# Reading a minibinder's interface with Tn10 TetD

The target is the bacterial transposon Tn10 TetD protein: MSGASVTGRICSWVEGNLDKDFTLEEMSEELNYSKFYMERVFKENTGTTIYRYVQGRRLEEAARKLAETKRPVVEIALETGYGSQQAFARAFRCVYGCTPREYRRSFVPGQNRISMLLRGNRAGTFLCRGGLAA

The starting design is a 67-residue minibinder: SLFLHFLIANNRLRKYEAGEIDQAGIDSYREALQDLKEAVKKSDMRPRVIQSNALIERIEARLKELQ

Modelled complex:
Amino acid sequence: MSGASVTGRICSWVEGNLDKDFTLEEMSEELNYSKFYMERVFKENTGTTIYRYVQGRRLEEAARKLAETKRPVVEIALETGYGSQQAFARAFRCVYGCTPREYRRSFVPGQNRISMLLRGNRAGTFLCRGGLAA
Amino acid sequence: SLFLHFLIANNRLRKYEAGEIDQAGIDSYREALQDLKEAVKKSDMRPRVIQSNALIERIEARLKELQ
Repeated sequence: MSGASVTGRICSWVEGNLDKDFTLEEMSEELNYSKFYMERVFKENTGTTIYRYVQGRRLEEAARKLAETKRPVVEIALETGYGSQQAFARAFRCVYGCTPREYRRSFVPGQNRISMLLRGNRAGTFLCRGGLAA
Repeated sequence: SLFLHFLIANNRLRKYEAGEIDQAGIDSYREALQDLKEAVKKSDMRPRVIQSNALIERIEARLKELQ
């Protein structure tokens, strides 16, 4: 089966449910794949777990909301599922190389946030939890 | 999404560097590279675009070694 088939269906489902609290069991039932099969295929294609993919996507949506809205950082952080603003900020710094507040402050459409991100100039760092990894 | 295509391409590069790639893997590697390039063109998510361009350069260097 092509990676676009099963992996694509998983990711499309996640996109439609990103702002909701959901379980792998719910995804399994809707897509009609076993949980083990989904995780195996997803890991083989992407090198990561579905859970970590969802976390990464939620961080990206948080970055978009920081740039595009004036919503309080604490509200945006709570939507990501990190249990605290401090945990969110740590994960955000790991991926983006700056704090959420710094990211928001430096946003100019298309430009300014790049300088903050050049500190972590390595591929593959989007899902790290302990620092910027290559 | 660009994030998905980045993950797929990065995973292919990891497998190549670990010695796990064969001819079928080479074709999949080229497909992942092309998909990533197309996703970059459609994305306005600059941090991911920068990281993805760096990955593209690395993959292209490795593909040149296979030619």

At the outset, the binder's helix 1 lies along target Y53, G56 and R57 and reaches the end of a target helix at E44 and N45. The binder's helix 3 and the loop before it meet target E60, Y96 and I114. All structures and binding effects here are computed, and would need testing by experiment.

Substitutions always refer to the binder. Each variant is made from the running best, initially the starting design, and compared with it.

## Along helices 1 and 3

K15 in helix 1 hydrogen-bonds to the backbone of target E44. In helix 3, I50 rests on target I114, while L55 has no lasting contact. Which binds more strongly, K15->I/I50->E/L55->R or the running best?

The running best, by a wide predicted margin. The variant cannot be placed reliably on the target, so its contacts are unknown and no single substitution can be blamed.

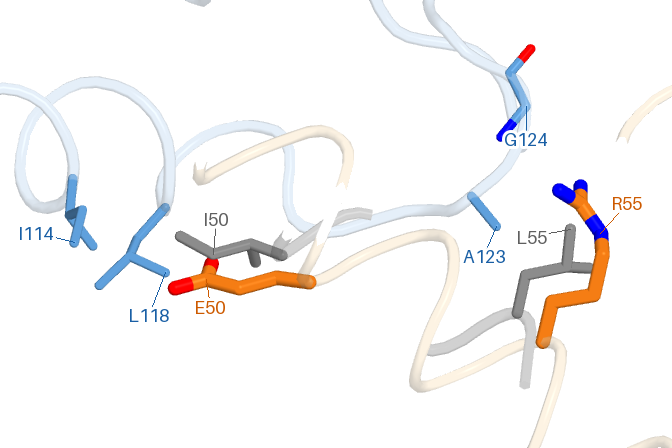
I50->E and L55->R are laid onto the earlier pose near target I114, L118 and A123, with old side chains gray, new ones orange and target residues blue. Throughout, dashed lines are the polar contacts of just the one model drawn; some don't hold up in repeat predictions, and the text doesn't count them.

Binder D22 sits in a loop off the interface. Is D22->S neutral as far as binding goes?

Yes, it is predicted to be neutral, and it is not kept. Serine also stays clear of the target. The binder shifts, with its F3 gaining target L132 and its L4 leaving target T7.

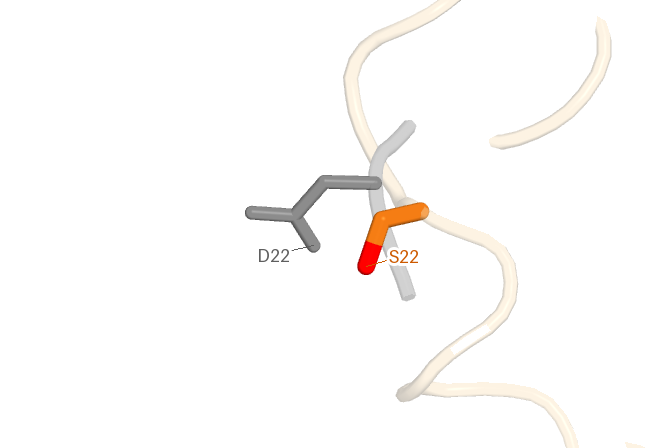
D22->S is shown, with no target residue near enough to draw.

N11 in helix 1 hydrogen-bonds to the backbone of target E44 and N45 and lies against N45, T46 and G47. P47 in helix 3 touches target Y96 and L117. Does N11->L/P47->Y hurt or help binding?

It hurts predicted binding, and no dependable pose emerges. Leucine cannot make asparagine's side-chain hydrogen bonds, and tyrosine is much bulkier than proline, so either could be responsible.

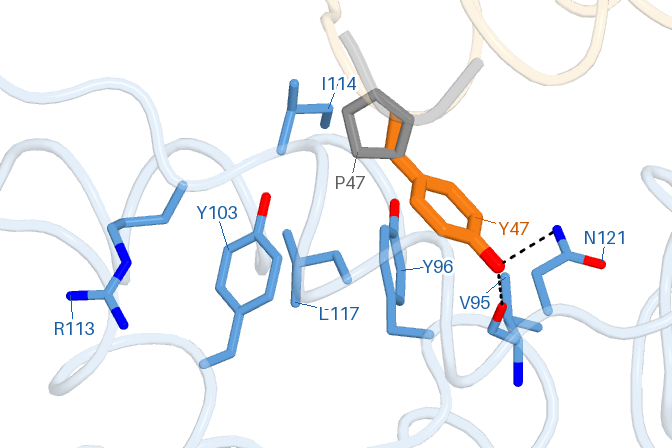
P47->Y is shown with target V95, Y96, Y103, I114 and L117.

F3 in helix 1 nestles against target Y53, G56, R57, E60 and F126. In helix 3, R46 hydrogen-bonds to the backbone of target G110, and Q51 grazes target V95 and T125. What does F3->Y/R46->G/Q51->K do to affinity?

Nothing meaningful; computed affinity holds steady, and the starting design stays. In a shifted pose, Y3 keeps target Y53, G56 and R57, G46 brushes target L117, and K51 skims target N121 and A134. Binder L4 leaves target T7. The bond to G110 seems dispensable, unless the other changes offset its loss.

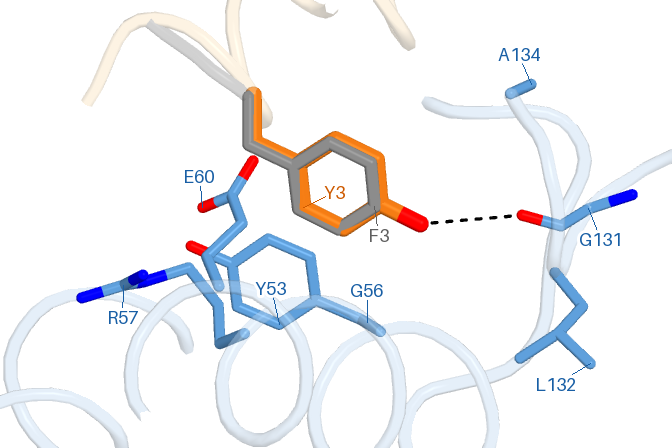
F3->Y is shown with target Y53, G56, R57 and E60.

## The loop before helix 3 and the N-terminal end

The binder's loop residue M45 leans on target E60 and Y96. In which direction does M45->H push binding?

Upward, by prediction, and this variant becomes the running best. Histidine keeps both contacts and adds a hydrogen bond to target Y96, while binder L4 trades target T7 for Y53. The gain plausibly comes from a ring that can pack and also offer a nitrogen as a polar partner for the tyrosine.

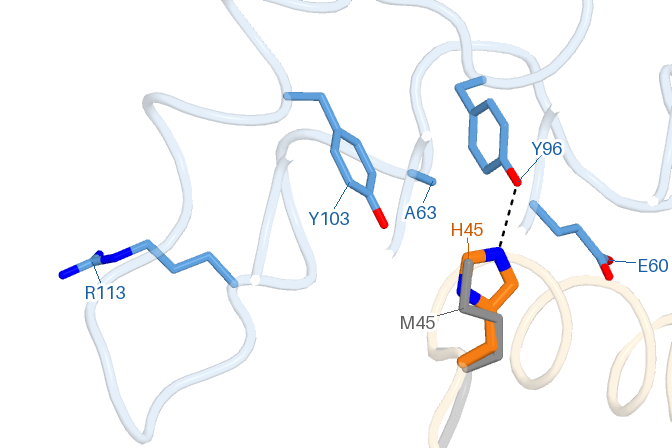
M45->H is shown with target E60, A63, Y96 and Y103.

Binder F3 now contacts target Y53, G56, R57 and E60. Binder Q51 lies against target N121 and A123 and hydrogen-bonds to the backbone of T125. How does F3->Y/Q51->K rank against the running best?

The running best is expected to bind far more strongly. Y3 keeps the same neighbors, but K51 gives up glutamine's contacts and settles on target F126. Binder F6 and L7 lose F126, and L7 gains target T48. Lysine may be displacing helix 1 from that ring. Both substitutions were tolerated alongside M45 and G46, so the cost appears to depend on context.

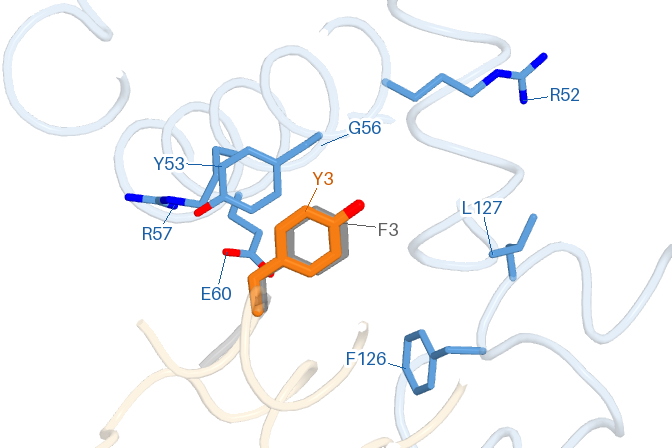
F3->Y is shown with target Y53, R57, E60, F126 and L127.

Binder H45 touches target E60 and Y96, with a hydrogen bond to the latter. Is H45->N a neutral change?

No, it is predicted to be detrimental. Asparagine only grazes E60 and loses Y96, and binder L7 parts from target F126. Polarity alone seems insufficient here, probably because the smaller amide lacks histidine's reach and packing surface.

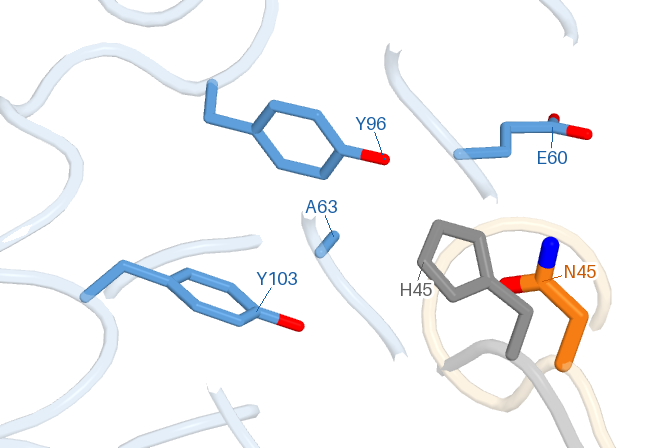
H45->N is shown with target E60, A63, Y96 and Y103.

At the binder's tip, S1 hydrogen-bonds to target Y53, and L7 in helix 1 sits among target T46, Y53 and F126. Does S1->F/L7->I help or hurt?

It hurts modelled binding badly. F1 exchanges the hydrogen bond for contact with target C11, S12 and E15. I7 keeps leucine's partners, and binder F3 gains target F126. The lost bond or a poorer helical fit for beta-branched isoleucine could explain the drop, but the two are not separated.

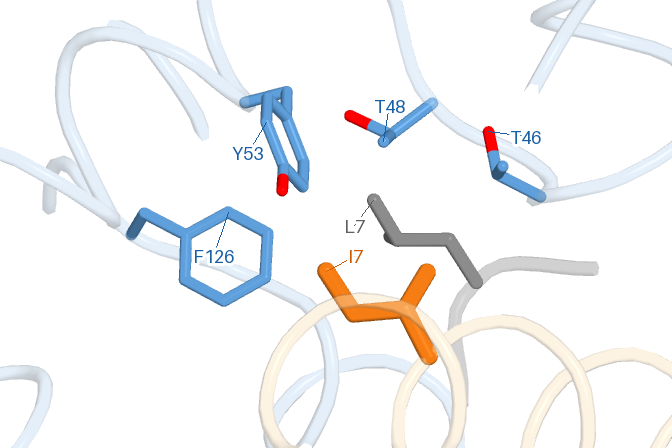
L7->I is shown with target T46, T48, Y53 and F126.

## Helix 3 and the periphery

In helix 3, A54 just reaches target A123. Neither R62, further along, nor the loop residue I21 has a steady partner on the target. What does I21->T/A54->E/R62->K do to affinity?

It raises predicted affinity, and all three substitutions are carried forward. None of the new side chains makes a lasting target contact, so the contacts do not explain the gain.

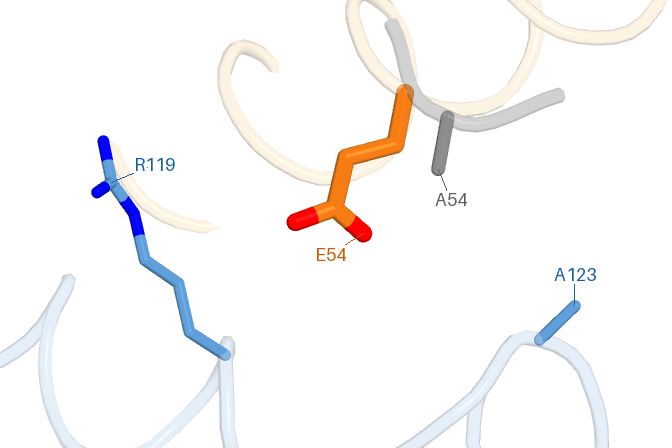
A54->E is shown with target R119 and A123.

Binder S1 still hydrogen-bonds to target Y53. In helix 3, R46 brushes target N112, and R48 forms a salt bridge with target E60. Which way does S1->K/R46->T/R48->K push binding?

Steeply downward, as computed. The binder's K1 and T46 find no steady partner, and K48 hardly reaches E60. Binder F3, L7 and H45 lose target L127, F126 and E60, respectively. Lysine keeps the charge but may lack the reach of arginine's guanidinium group, though the lost serine bond could matter too.

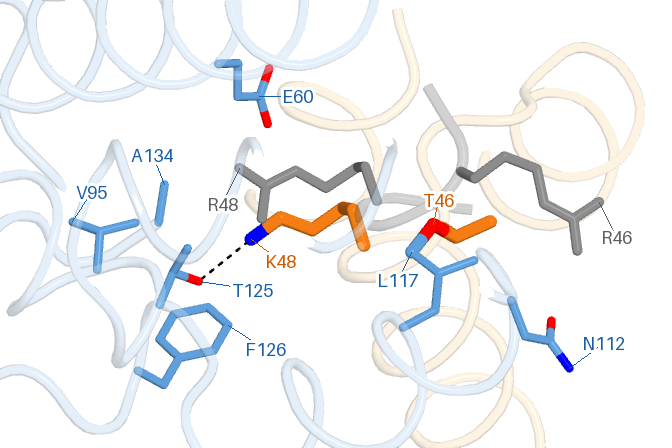
R48->K and R46->T are shown with target E60, V95, N112 and F126.

D35 in helix 2 makes no persistent contact with the target. Which binds more strongly, D35->Q or the running best?

Neither; they look equivalent in the prediction, and D35 stays. Glutamine is also off the interface, which probably explains why removing the charge matters little.

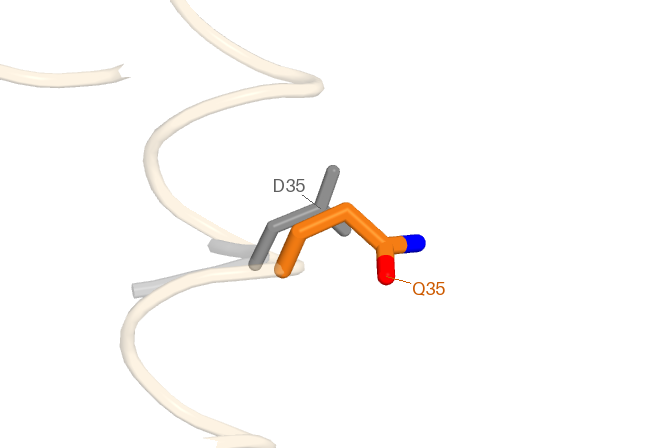
D35->Q is shown, with no target residue within drawing range.

## Helix 1 and the segments that follow it

Binder N11 hydrogen-bonds to the backbone of target E44 and N45 and rests against N45, T46 and G47. Is N11->L neutral on its own?

No, it is strongly detrimental to predicted binding. Leucine keeps the packing but loses the hydrogen bonds, and binder K15 loses its own bond to target E44. Backbone carbonyls at the end of a helix often lack partners, so this spot likely needs a hydrogen-bond donor.

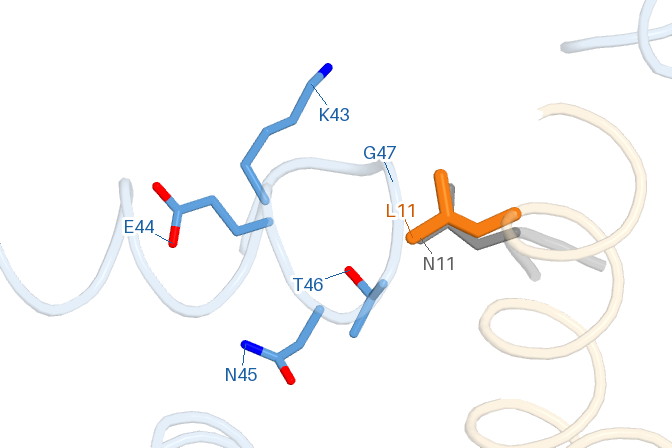
N11->L is shown with target K43, E44, N45, T46 and G47.

The binder's E20, in a loop, and Y29, in helix 2, have no steady hold on the target. Does E20->Q/Y29->L hurt or help binding?

It is predicted to help, and the pair joins the running best. Neither new residue engages the target. An effect on the binder's own fold or charge is possible, but the contacts offer no explanation.

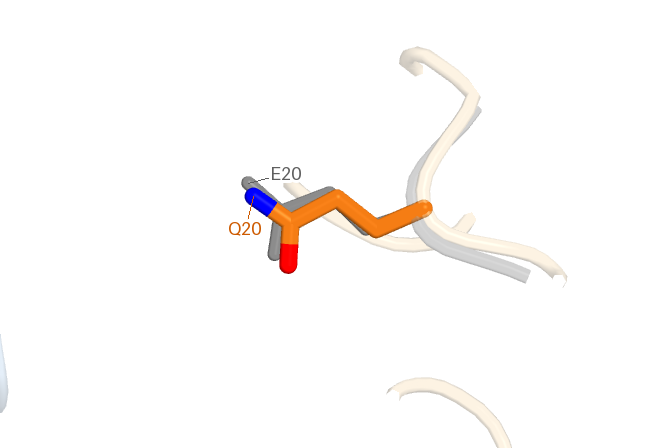
E20->Q is shown, with no target residue close enough to include.

Binder F3 fits against target Y53, G56, R57, E60 and L127, while binder N11 bonds to the backbone of target E44 and N45. What does F3->Y/N11->R do to affinity?

It lowers computed affinity. The pose moves, Y3 loses target L127, and binder L7 loses target F126. R11 keeps the backbone bond to target E44 but not to N45, and both R11 and binder K15 form salt bridges with E44. The added charge pairs apparently fail to offset the altered fit, for which either substitution could be responsible.

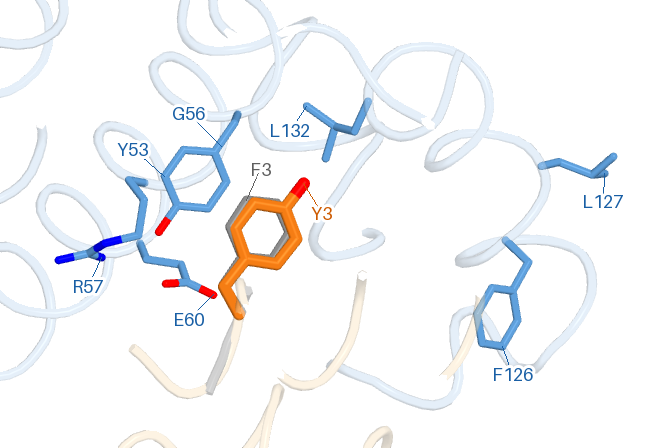
F3->Y is shown with target Y53, G56, R57, E60, F126 and L127.

## The first turns of helices 1 and 3

R46 in helix 3 lightly touches target N112 and I114. In which direction does R46->F push binding?

Nowhere; predicted binding stays put, and arginine is retained. Phenylalanine finds no stable partner. The binder shifts, with its F6 and L7 leaving target F126 and its P47 leaving target I114, which suggests that these contacts are not all essential.

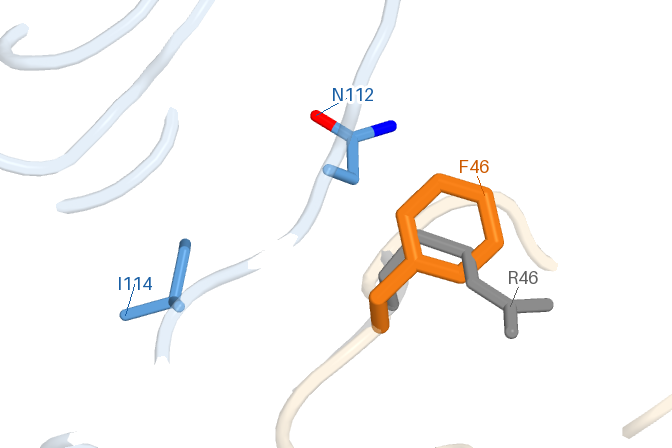
R46->F is shown with target N112 and I114.

In helix 1, L4 contacts target C11 and Y53, and I8 skims target N45 and T46. Binder P47 is tucked among target Y96, Y103, I114 and L118. How does L4->W/I8->L/P47->G rank against the running best?

The running best is predicted to bind much more strongly, and the variant has no trustworthy pose. Tryptophan may be too large, or glycine may sacrifice proline's packing and rigidity, but no substitution is isolated.

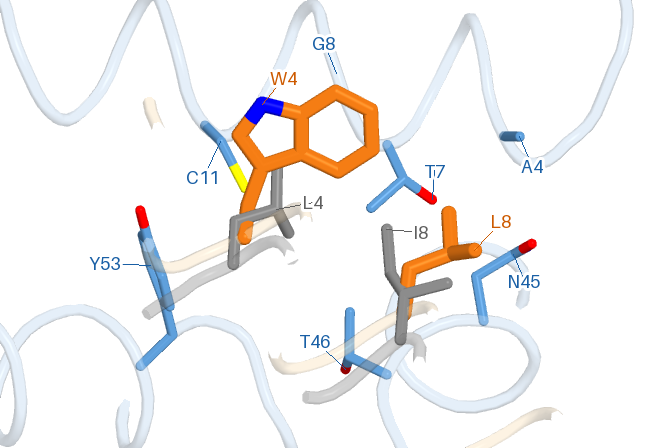
L4->W and I8->L are shown with target T7, C11, N45, T46 and Y53.

Binder L4 lies against target C11 and Y53, and binder I50 now rests on target S115. Is L4->Q/I50->E neutral for binding?

Yes, it is neutral as modelled, and the running best is unchanged. Both new residues keep the same partners, so these positions seem to accept polar side chains of similar size. This also makes I50->E a less likely sole cause of the drop with K15->I/I50->E/L55->R.

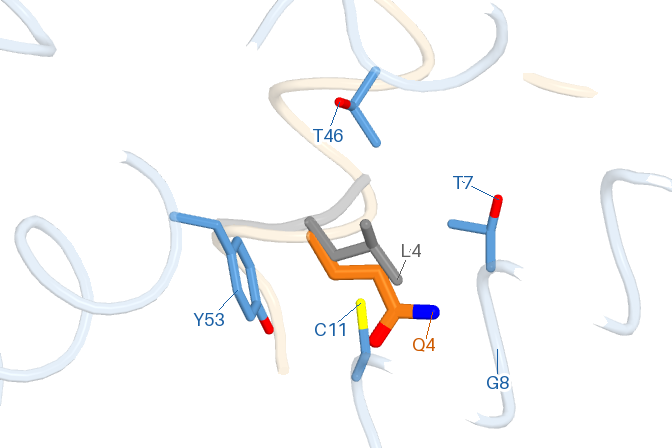
L4->Q is shown with target T7, C11, T46 and Y53.

R48 in helix 3 makes a salt bridge with target E60. Does R48->F help or hurt?

It hurts predicted binding greatly. The ring lies against target E60, V95 and F126 but cannot pair with a charge. The pose shifts, binder S1 loses its bond to target Y53, and binder F3 loses target E60 and L127. The salt bridge may therefore help position helix 1 as well.

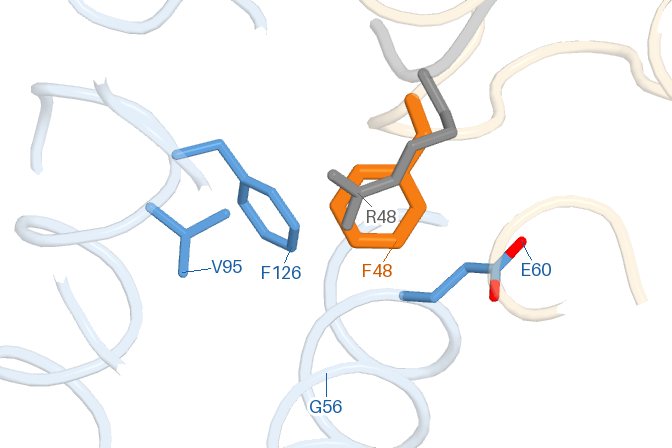
R48->F is shown with target G56, E60, V95 and F126.

Starting again from binder R48 paired with target E60, what does R48->Y do to affinity?

It sharply lowers expected affinity. Tyrosine touches target E60 and V95, but the pose shifts and binder S1 and F3 suffer the same losses. A hydroxyl on the ring appears to be no replacement for arginine's charged group.

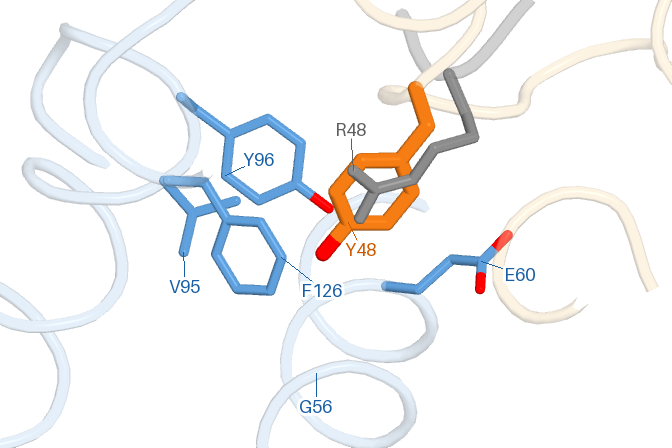
R48->Y is shown with target G56, E60, V95, Y96 and F126.

## The whole interface

The best design overall carries E20->Q/I21->T/Y29->L/M45->H/A54->E/R62->K and is predicted to bind far better than the start, with a confidently modelled interface.

Its sequence is: SLFLHFLIANNRLRKYEAGQTDQAGIDSLREALQDLKEAVKKSDHRPRVIQSNELIERIEAKLKELQ

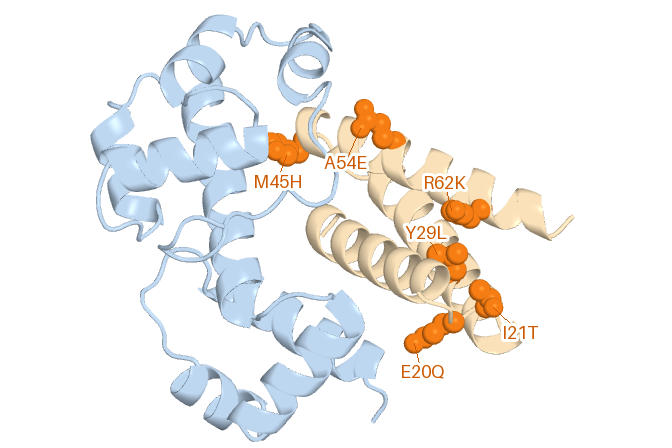
The final complex is shown with the target pale blue, the binder pale orange and the side chains that differ from the start as orange spheres.

The predictions favor a binder with well-placed polar anchors: asparagine at 11 for the backbone of target E44 and N45, histidine at 45 for target Y96, and arginine at 48 for target E60. Single substitutions support each of these choices.

Around those anchors, they favor keeping binder F3 and L7 against target Y53 and its neighbors, and a compact P47 among target Y96, Y103, I114 and L118. The hydrogen bonds from binder S1 to target Y53 and from binder K15 to target E44 also look worth keeping. This evidence is weaker, because these positions change only in combination.

Binder positions 22, 35 and 46 appear tolerant, and 4 and 50 accept polar residues of similar size. Changes off the interface can improve predicted binding for reasons the contacts do not reveal. The predictions argue most clearly against leucine at 11, a short amide at 45 and an aromatic ring at 48: on this target, packing alone does not seem to replace an anchoring hydrogen bond or salt bridge.